# Side-chain substitutions in a minibinder against a restriction endonuclease S subunit

The target is restriction endonuclease subunit S from Lachnospiraceae, possibly a single domain of it.

Target sequence: LKKQELKQLDTFVKSRFVELFGDPYVNPLKWKRLKIKDAVTIEPQNGLYKPQSDYVADGTGTPILRIDGFYNGRVTDFGSLKRLKCSGMEQQRYLLLEDDIVINRVNSIEYLGKCAHIKGLLEDTVYESNMMRMHFDPEHYNPVYICKLLCSQYIYDQIVNHAKKAVNQASINQKDVLDFNIYQPPLELQNQFADFVVSVDKSK

Starting binder: MRRRRRRRREEFEAEARQAIEQAMEMLRSNGLSPDDIKEARREIRQLAEDIDDPEEFYDAAIDIVFDRLREAQRR

Co-folded model of the target and the binder:
């Protein structure tokens, strides 16, 4: 019963998205179409690779977001992230910012291109090399809106079309992500959607 | 000016080493032979002769990894 109610709430979010913005495949409201390249203030940037020996279990070090740390557009629990030894230079270069969007760049094809909106950081946190971070222009994009678009089938089909594939793994690179087609609905409408999503999240 | 150019090169080399380590781990975890891994490492290291941007180096290294994975899967 509770799982069914949570699924219904997620369906409400998807339905609200289509109600407000239209089906992205059709673009019935004729929103401006553009490439991610023209929508970001920080272009996709690869994350940090560290060998397993640099990971720590004693509560010291720097938290690192890994590809198993987010689901359905959100980081599951910032407080439970693995931690690693990280120099000050590495931390500065790979620091996540509030409202960053991360995108999975290497995984099985099913999980490739999965996105999360970075919201609610507890401390300075870095991200692993199996993803890229980017930052959308806040004058034109609400991060809740764009994260939901990026998690759509419309974007997934673009991910699959760009992907370099092997049997058990697939990858996309920065050029692929920059070339994704997206839309720019009015920011106020994006904000209305974001308020709805926050309201739904509070009821869960 | 010479100091800043030296510092940028040292930062690139550190990041290139990270990319190489990740590439080698990807190849090992997919069961490539030691000889194939050794050859891939050589090919990836040679990218630094023409690439001085860390993001470009990562992308090129990953391309080599995937080419090698596909080649090994055909055998």
């Amino acid at each position: 019963l509770k799982k069914q109610e949570l699924k219904q709430l997620d369906t409400f979010v998807k339905s609200r998205f289509v109600e407000l913005f239209g089906d992205p495949y059709v673009n019935p409201l004729k929103w401006k179409r553009l490439k991610i390249k023209d929508a970001v203030t920080i272009e996709p940037q690869n994350g940090l690779y560290k060998p397993q020996s640099d990971y720590v279990a004693d509560g010291t070090g720097t938290p690192i977001l890994r590809i198993d740390g987010f689901y359905n557009g959100r980081v599951t629990d910032f407080g439970s992230l693995k931690r690693l030894k990280c120099s000050g230079m590495e931390q500065q270069r790979y620091l996540l910012l509030e409202d960053d969007i991360v995108i999975n760049r290497v995984n099985s094809i099913e999980y490739l291109g999965k996105c999360a909106h970075i919201k609610g950081l507890l401390e300075d946190t870095v991200y692993e090399s199996n993803m890229m971070r980017m930052h959308f222009d806040p004058e034109h994009y609400n991060p809740v809106y764009i994260c939901k678009l990026l998690c759509s089938q419309y974007i997934y089909d673009q991910i699959v079309n760009h992907a370099k594939k092997a049997v058990n793994q697939a990858s996309i690179n920065q050029k692929d992500v920059l070339d994704f087609n997206i839309y720019q609905p009015p920011l106020e409408l994006q904000n209305q959607f974001a308020d709805f999503v926050v309201s739904v999240d509070k009821s869960k | 000016m010479r100091r800043r150019r030296r510092r940028r090169r040292e930062e690139f080399e550190a990041e290139a080493r990270q990319a190489i380590e990740q590439a080698m781990e990807m190849l090992r975890s997919n069961g490539l032979s030691p000889d194939d891994i050794k050859e891939a490492r050589r090919e990836i290291r040679q990218l630094a002769e023409d690439i001085d941007d860390p993001e470009e180096f990562y992308d090129a290294a990953i391309d080599i990894v995937f080419d090698r994975l596909r080649e090994a899967q055909r055998r």

All structures and binding effects described here come from computation, not measurement.

## The surface around target R93 and Y49

The first round makes E15->D in the binder's first helix, where the glutamate lies against target R93 and forms a salt bridge with it. Per the model, binding moves upward, and the variant becomes the incumbent. The shorter aspartate keeps the bridge and adds a hydrogen bond to target Y94, which may explain the gain.

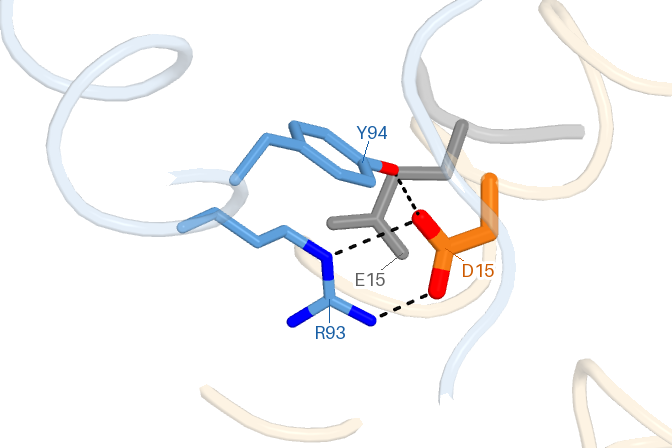
E15->D beside target R93 and Y94, with the old side chain gray, the new one orange and target residues blue. Here and below, any dashes link polar atoms that lie close in one sampled model; a bond that most other predictions lack is treated as absent in the text.

Round two tries Q22->H, replacing a glutamine that rests on target Y49 and hydrogen-bonds to S129 and N130. Against the incumbent, predicted binding is equivalent, and the substitution is dropped. Histidine keeps all these interactions, apparently serving as well as the amide.

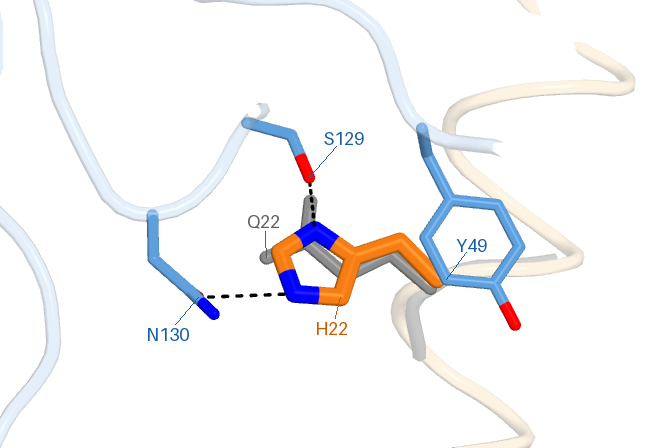
Q22->H with target Y49, S129 and N130.

In round three, E11->V/E55->N/F66->L alters a salt bridge to target R93, a contact with target Q174, and a ring spread across target K164–A166 and Q169–S171. Should the binder carry all three, its affinity is expected to hold steady, so the incumbent stays. V11 touches R93, N55 adds a hydrogen bond to the target's N46 backbone, and L66 still reaches K164, Q169 and S171. Gains and losses may cancel.

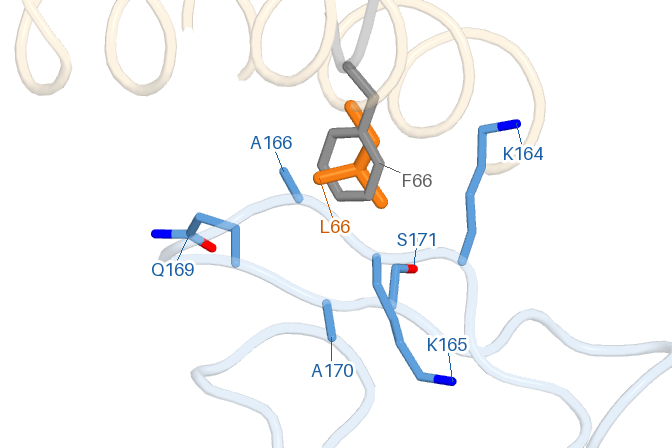
F66->L with target K164–A166 and Q169–S171.

Round four makes E11->R/Q18->M/Q22->I. Binder E11 pairs with target R93, Q18 contacts target L48 and hydrogen-bonds to Y94, and Q22 meets target Y49, S129 and N130. Modelled binding moves downward, and the set is rejected. R11 puts positive charge near R93, while M18 and I22 touch only Y49. Repulsion and lost hydrogen bonds are both plausible causes.

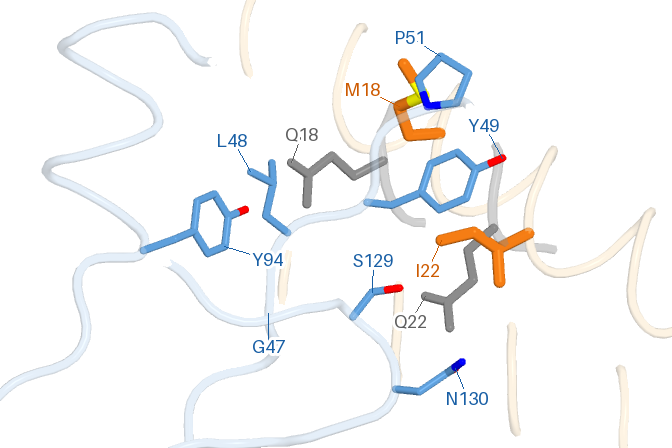
Q18->M/Q22->I with target L48, Y49, Y94, S129 and N130.

## The third helix, from target N46 to the K164 strand

Round five, D63->E/F66->S, changes a salt bridge to target K164 and the ring covering that strand and its neighbor. Compared with the incumbent, predicted binding is far weaker, and the pair is discarded. The model cannot place the binder reliably. Serine removes a nonpolar surface that leucine partly preserved, but the longer acid at 63 could also be responsible.

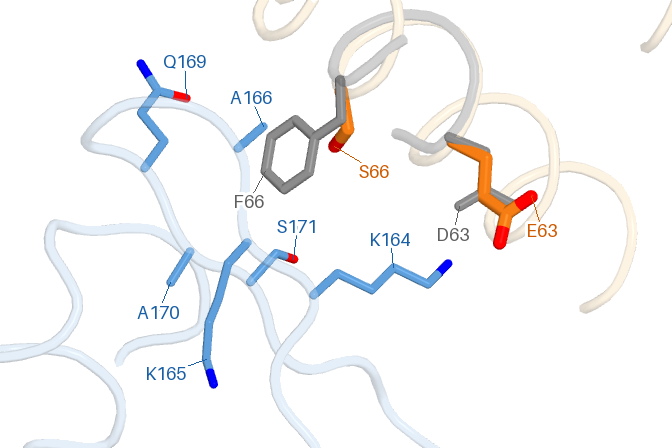
D63->E/F66->S laid onto the earlier pose, with target K164–A166 and Q169–S171.

Round six tests E21->I/Y58->E, where the old residues lean on target Y49 and R105, respectively. With this pair, affinity is expected to fall sharply, leaving the incumbent in place. I21 still touches Y49, and E58 gains a hydrogen bond to target N46 and a salt bridge to R105. These contacts do not explain the loss, though burying another acid beside binder D59 might be costly.

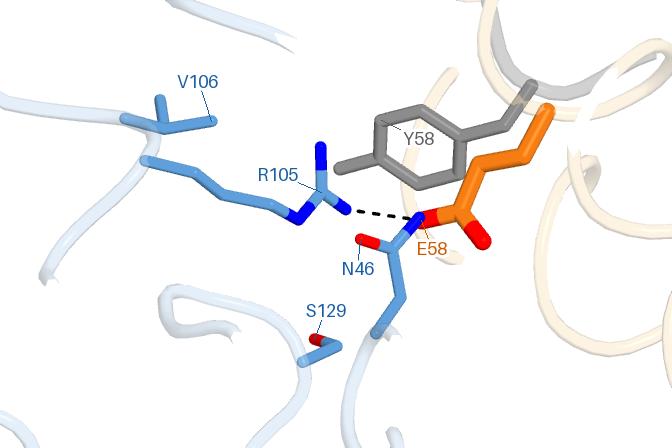
Y58->E with target N46, R105, V106 and S129.

Round seven combines D15->L/Y58->M/R70->N. Binder D15 bonds to target R93 and Y94, Y58 touches target R105, and R70 contacts target A166 and hydrogen-bonds to the K165 backbone. Computed binding moves upward, and all three are carried forward. L15 lies against R93 and Y94, M58 settles on target N46, and N70 keeps the arginine's contacts. Better nonpolar fit may help, as may removing positive charge near target K164, but no substitution can be credited alone.

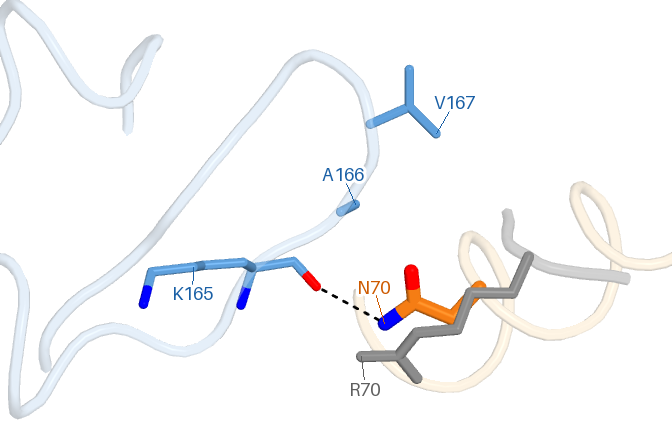
R70->N with target K165, A166 and V167.

Round eight makes D59->Y/D67->N. The first aspartate forms a salt bridge with target R105, hydrogen-bonds to N46 and touches N173 and Q174; the second pairs with target K164. Beside the incumbent, the variant is predicted to be much weaker and is set aside. No dependable bound arrangement emerges. Losing the charges that face this basic surface could be the cause, as could crowding by the tyrosine.

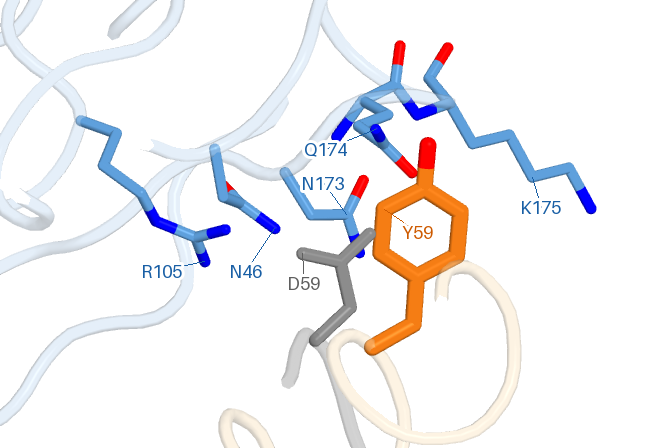
D59->Y laid onto the earlier pose, with target N46, R105, N173, Q174 and K175.

Round nine tries E55->D/N70->E. Binder E55 now touches target Q45, hydrogen-bonds to N46 and Q174 and pairs with R93, while N70 holds the target's K165 backbone and A166. Carrying both, the binder is expected to gain affinity, and it becomes the incumbent. D55 keeps the salt bridge and the bond to the N46 backbone, whereas E70 only grazes A166. A shorter acid may cost less flexibility on binding, and added negative charge may suit the target's nearby lysines.

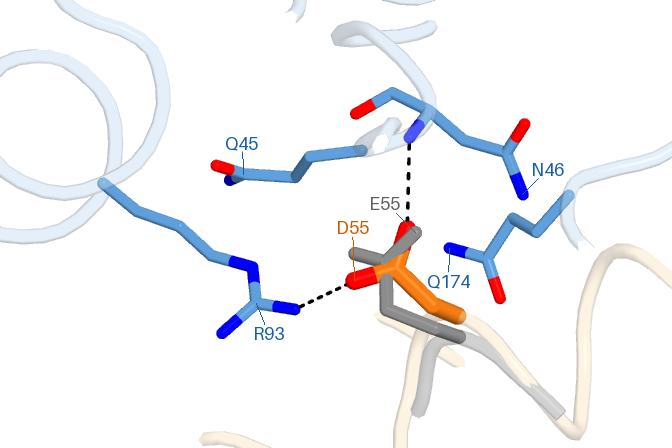
E55->D with target Q45, N46, R93 and Q174.

## Along the target's Q45–K50 loop

Round ten makes Q22->H/E25->D. The glutamine contacts target Y49 and hydrogen-bonds to S129, and the glutamate just brushes Y49. In the model, binding moves neither up nor down, and neither change is kept. H22 preserves the glutamine's interactions, and D25 gains a hydrogen bond to Y49, perhaps worth little where water can compete.

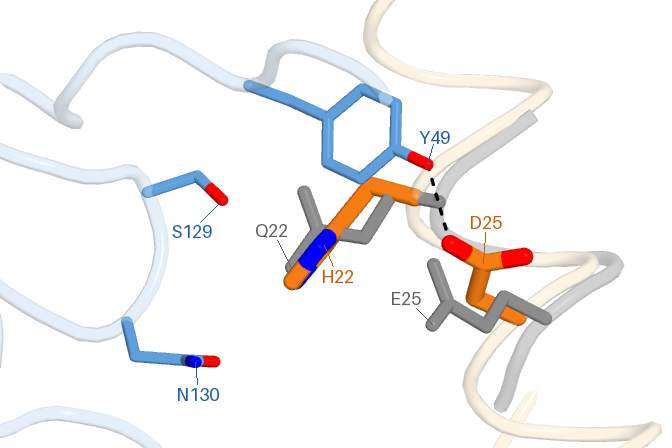
Q22->H/E25->D with target Y49, S129 and N130.

In round eleven, Q18->G removes a side chain that now hydrogen-bonds to target E90. Predicted binding matches that of the incumbent, which remains. Glycine makes only slight contact with target Y49, so the glutamine's bond appears dispensable.

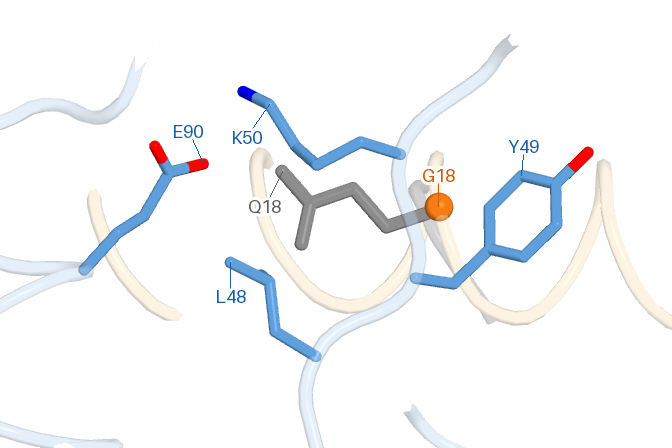
Q18->G with target L48, Y49, K50 and E90.

Round twelve, D55->L, replaces the acid that touches target Q45 and Q174 and bonds to R93 and the N46 backbone. With leucine here, affinity is expected to drop steeply, and the aspartate stays. L55 contacts target Q45 and Y94 but makes neither polar interaction. Since asparagine was tolerated in round three, the missing backbone hydrogen bond probably matters more than the charge.

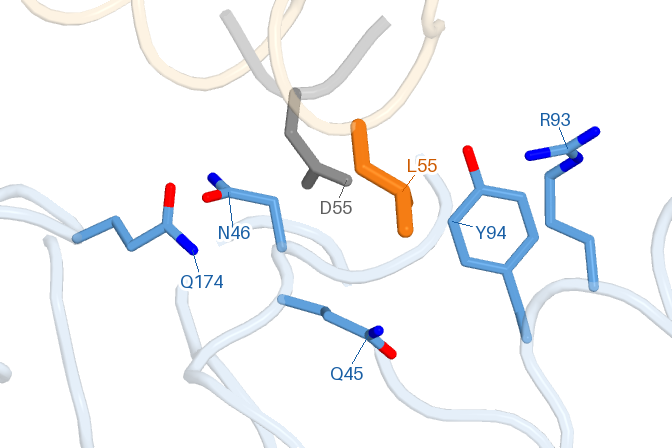
D55->L with target Q45, N46, R93, Y94 and Q174.

Round thirteen tests L15->V/Q22->F/M26->W. Binder L15 covers target M89, R93 and Y94, Q22 meets target Y49 and S129, and M26 skims target V106. Modelled binding stays level, and the incumbent is retained. V15 reaches only R93, F22 spreads over Y49, S129 and target N130, and W26 lies against V106 and hydrogen-bonds to target Q169. The larger rings may offset the contact lost at 15.

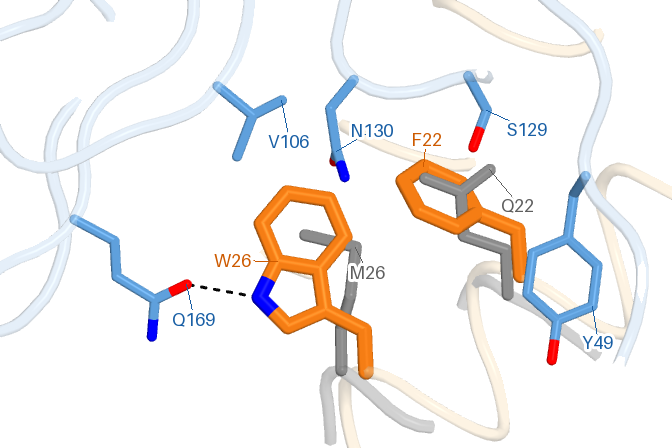
Q22->F/M26->W with target Y49, V106, S129, N130 and Q169.

## Target K164 and the loops at N46 and S129

Round fourteen makes D63->V, at an aspartate that now rests against target K164 without a salt bridge. Relative to the incumbent, predicted binding is far weaker, so the valine is rejected. The model finds no trustworthy placement for the binder. Valine removes charge near K164 and suits helices poorly, but the modest original contact hardly explains so large an effect. The result also cautions against blaming round five on F66->S alone.

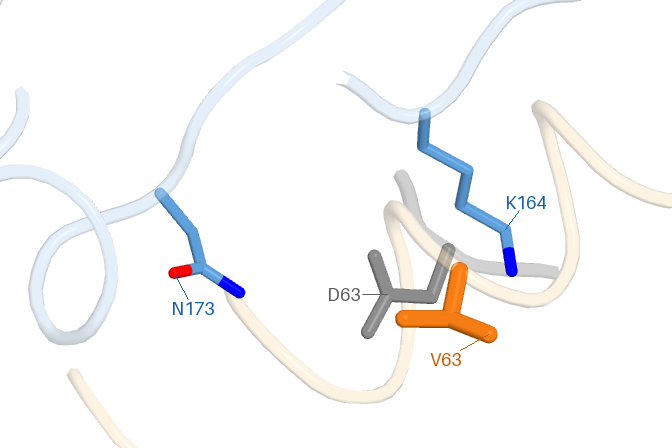
D63->V laid onto the earlier pose, with target K164 and N173.

Round fifteen applies Q22->H alone to the current incumbent, whose glutamine touches target Y49 and hydrogen-bonds to S129. Affinity is expected to hold steady, and glutamine is kept. Histidine contacts both residues and bonds to target N130 instead, apparently an even exchange.

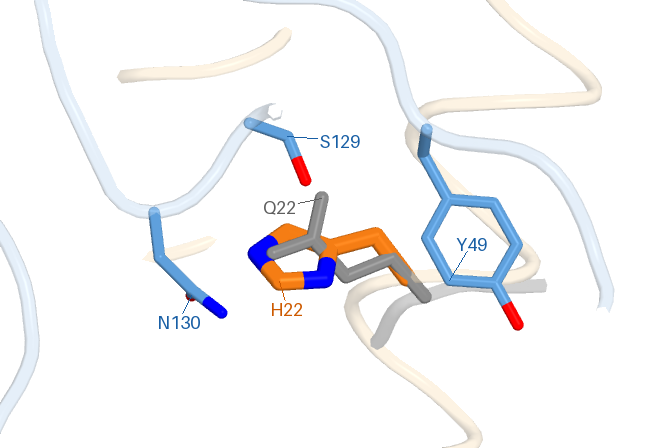
Q22->H with target Y49, S129 and N130.

Round sixteen tries D55->S, again replacing the acid that engages target Q45, N46, R93 and Q174. Computed binding moves in neither direction, and the incumbent stands. Serine loses the salt bridge but keeps the hydrogen bond to the N46 backbone, while binder D53 takes up the pairing with R93. This supports the inference that position 55 chiefly needs a polar side chain able to reach that backbone.

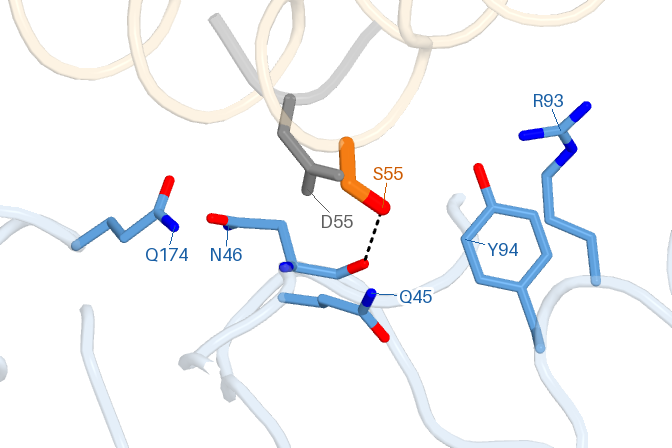
D55->S with target Q45, N46, R93, Y94 and Q174.

Round seventeen makes Q22->H/I62->F. The glutamine meets target Y49 and S129, and the isoleucine lies just within reach of target R105 and S171. Against the incumbent, predicted binding is equivalent, and the pair is not adopted. H22 hydrogen-bonds to both S129 and target N130, and F62 rests on R105 and target V106. The ring seems to fit, but added contact brings no evident benefit.

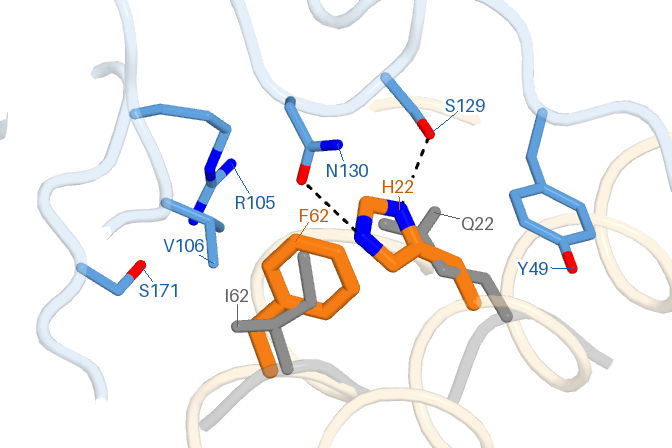
Q22->H/I62->F with target Y49, R105, V106, S129, N130 and S171.

## The interface as a whole

The best design is the incumbent from round nine, which differs from the start by E15->L/E55->D/Y58->M/R70->E. It is predicted to bind far better than the starting binder, with a confidently modelled interface.

Final binder: MRRRRRRRREEFEALARQAIEQAMEMLRSNGLSPDDIKEARREIRQLAEDIDDPDEFMDAAIDIVFDRLEEAQRR

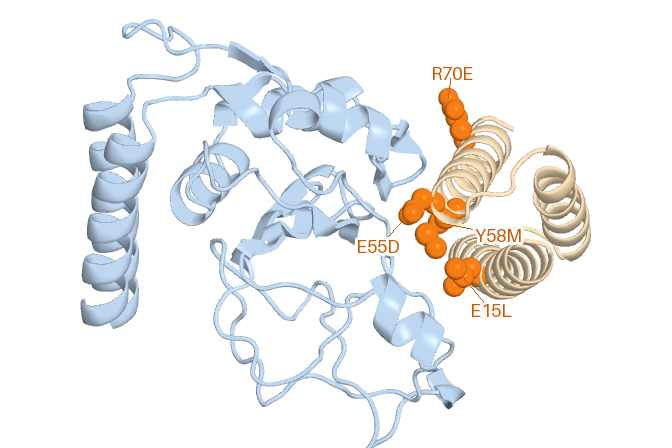
The final complex, with the target pale blue, the binder pale orange and side chains that differ from the start as orange spheres.

The predictions favor an acidic third helix carrying well-placed nonpolar groups. Binder position 55 needs a polar side chain that hydrogen-bonds to the target's N46 backbone, with aspartate preferred only in company with E70. Aspartate is favored at 63, beside target K164, and at 59 and 67, facing R105 and K164, although these two were tested only together. Position 66 appears to need a sizeable hydrophobe over the target's strands, and methionine suits 58.

On the first helix, the predictions favor leucine at 15, against target M89, R93 and Y94. Position 22 accepts glutamine or histidine beside target Y49 and S129, and 18 contributes little. They argue against leucine at 55 and valine at 63, each harmful alone. Less certainly, because the evidence comes from combined substitutions, they disfavor positive charge near target R93, glutamate at 58, serine at 66 and loss of the acids at 59 and 67.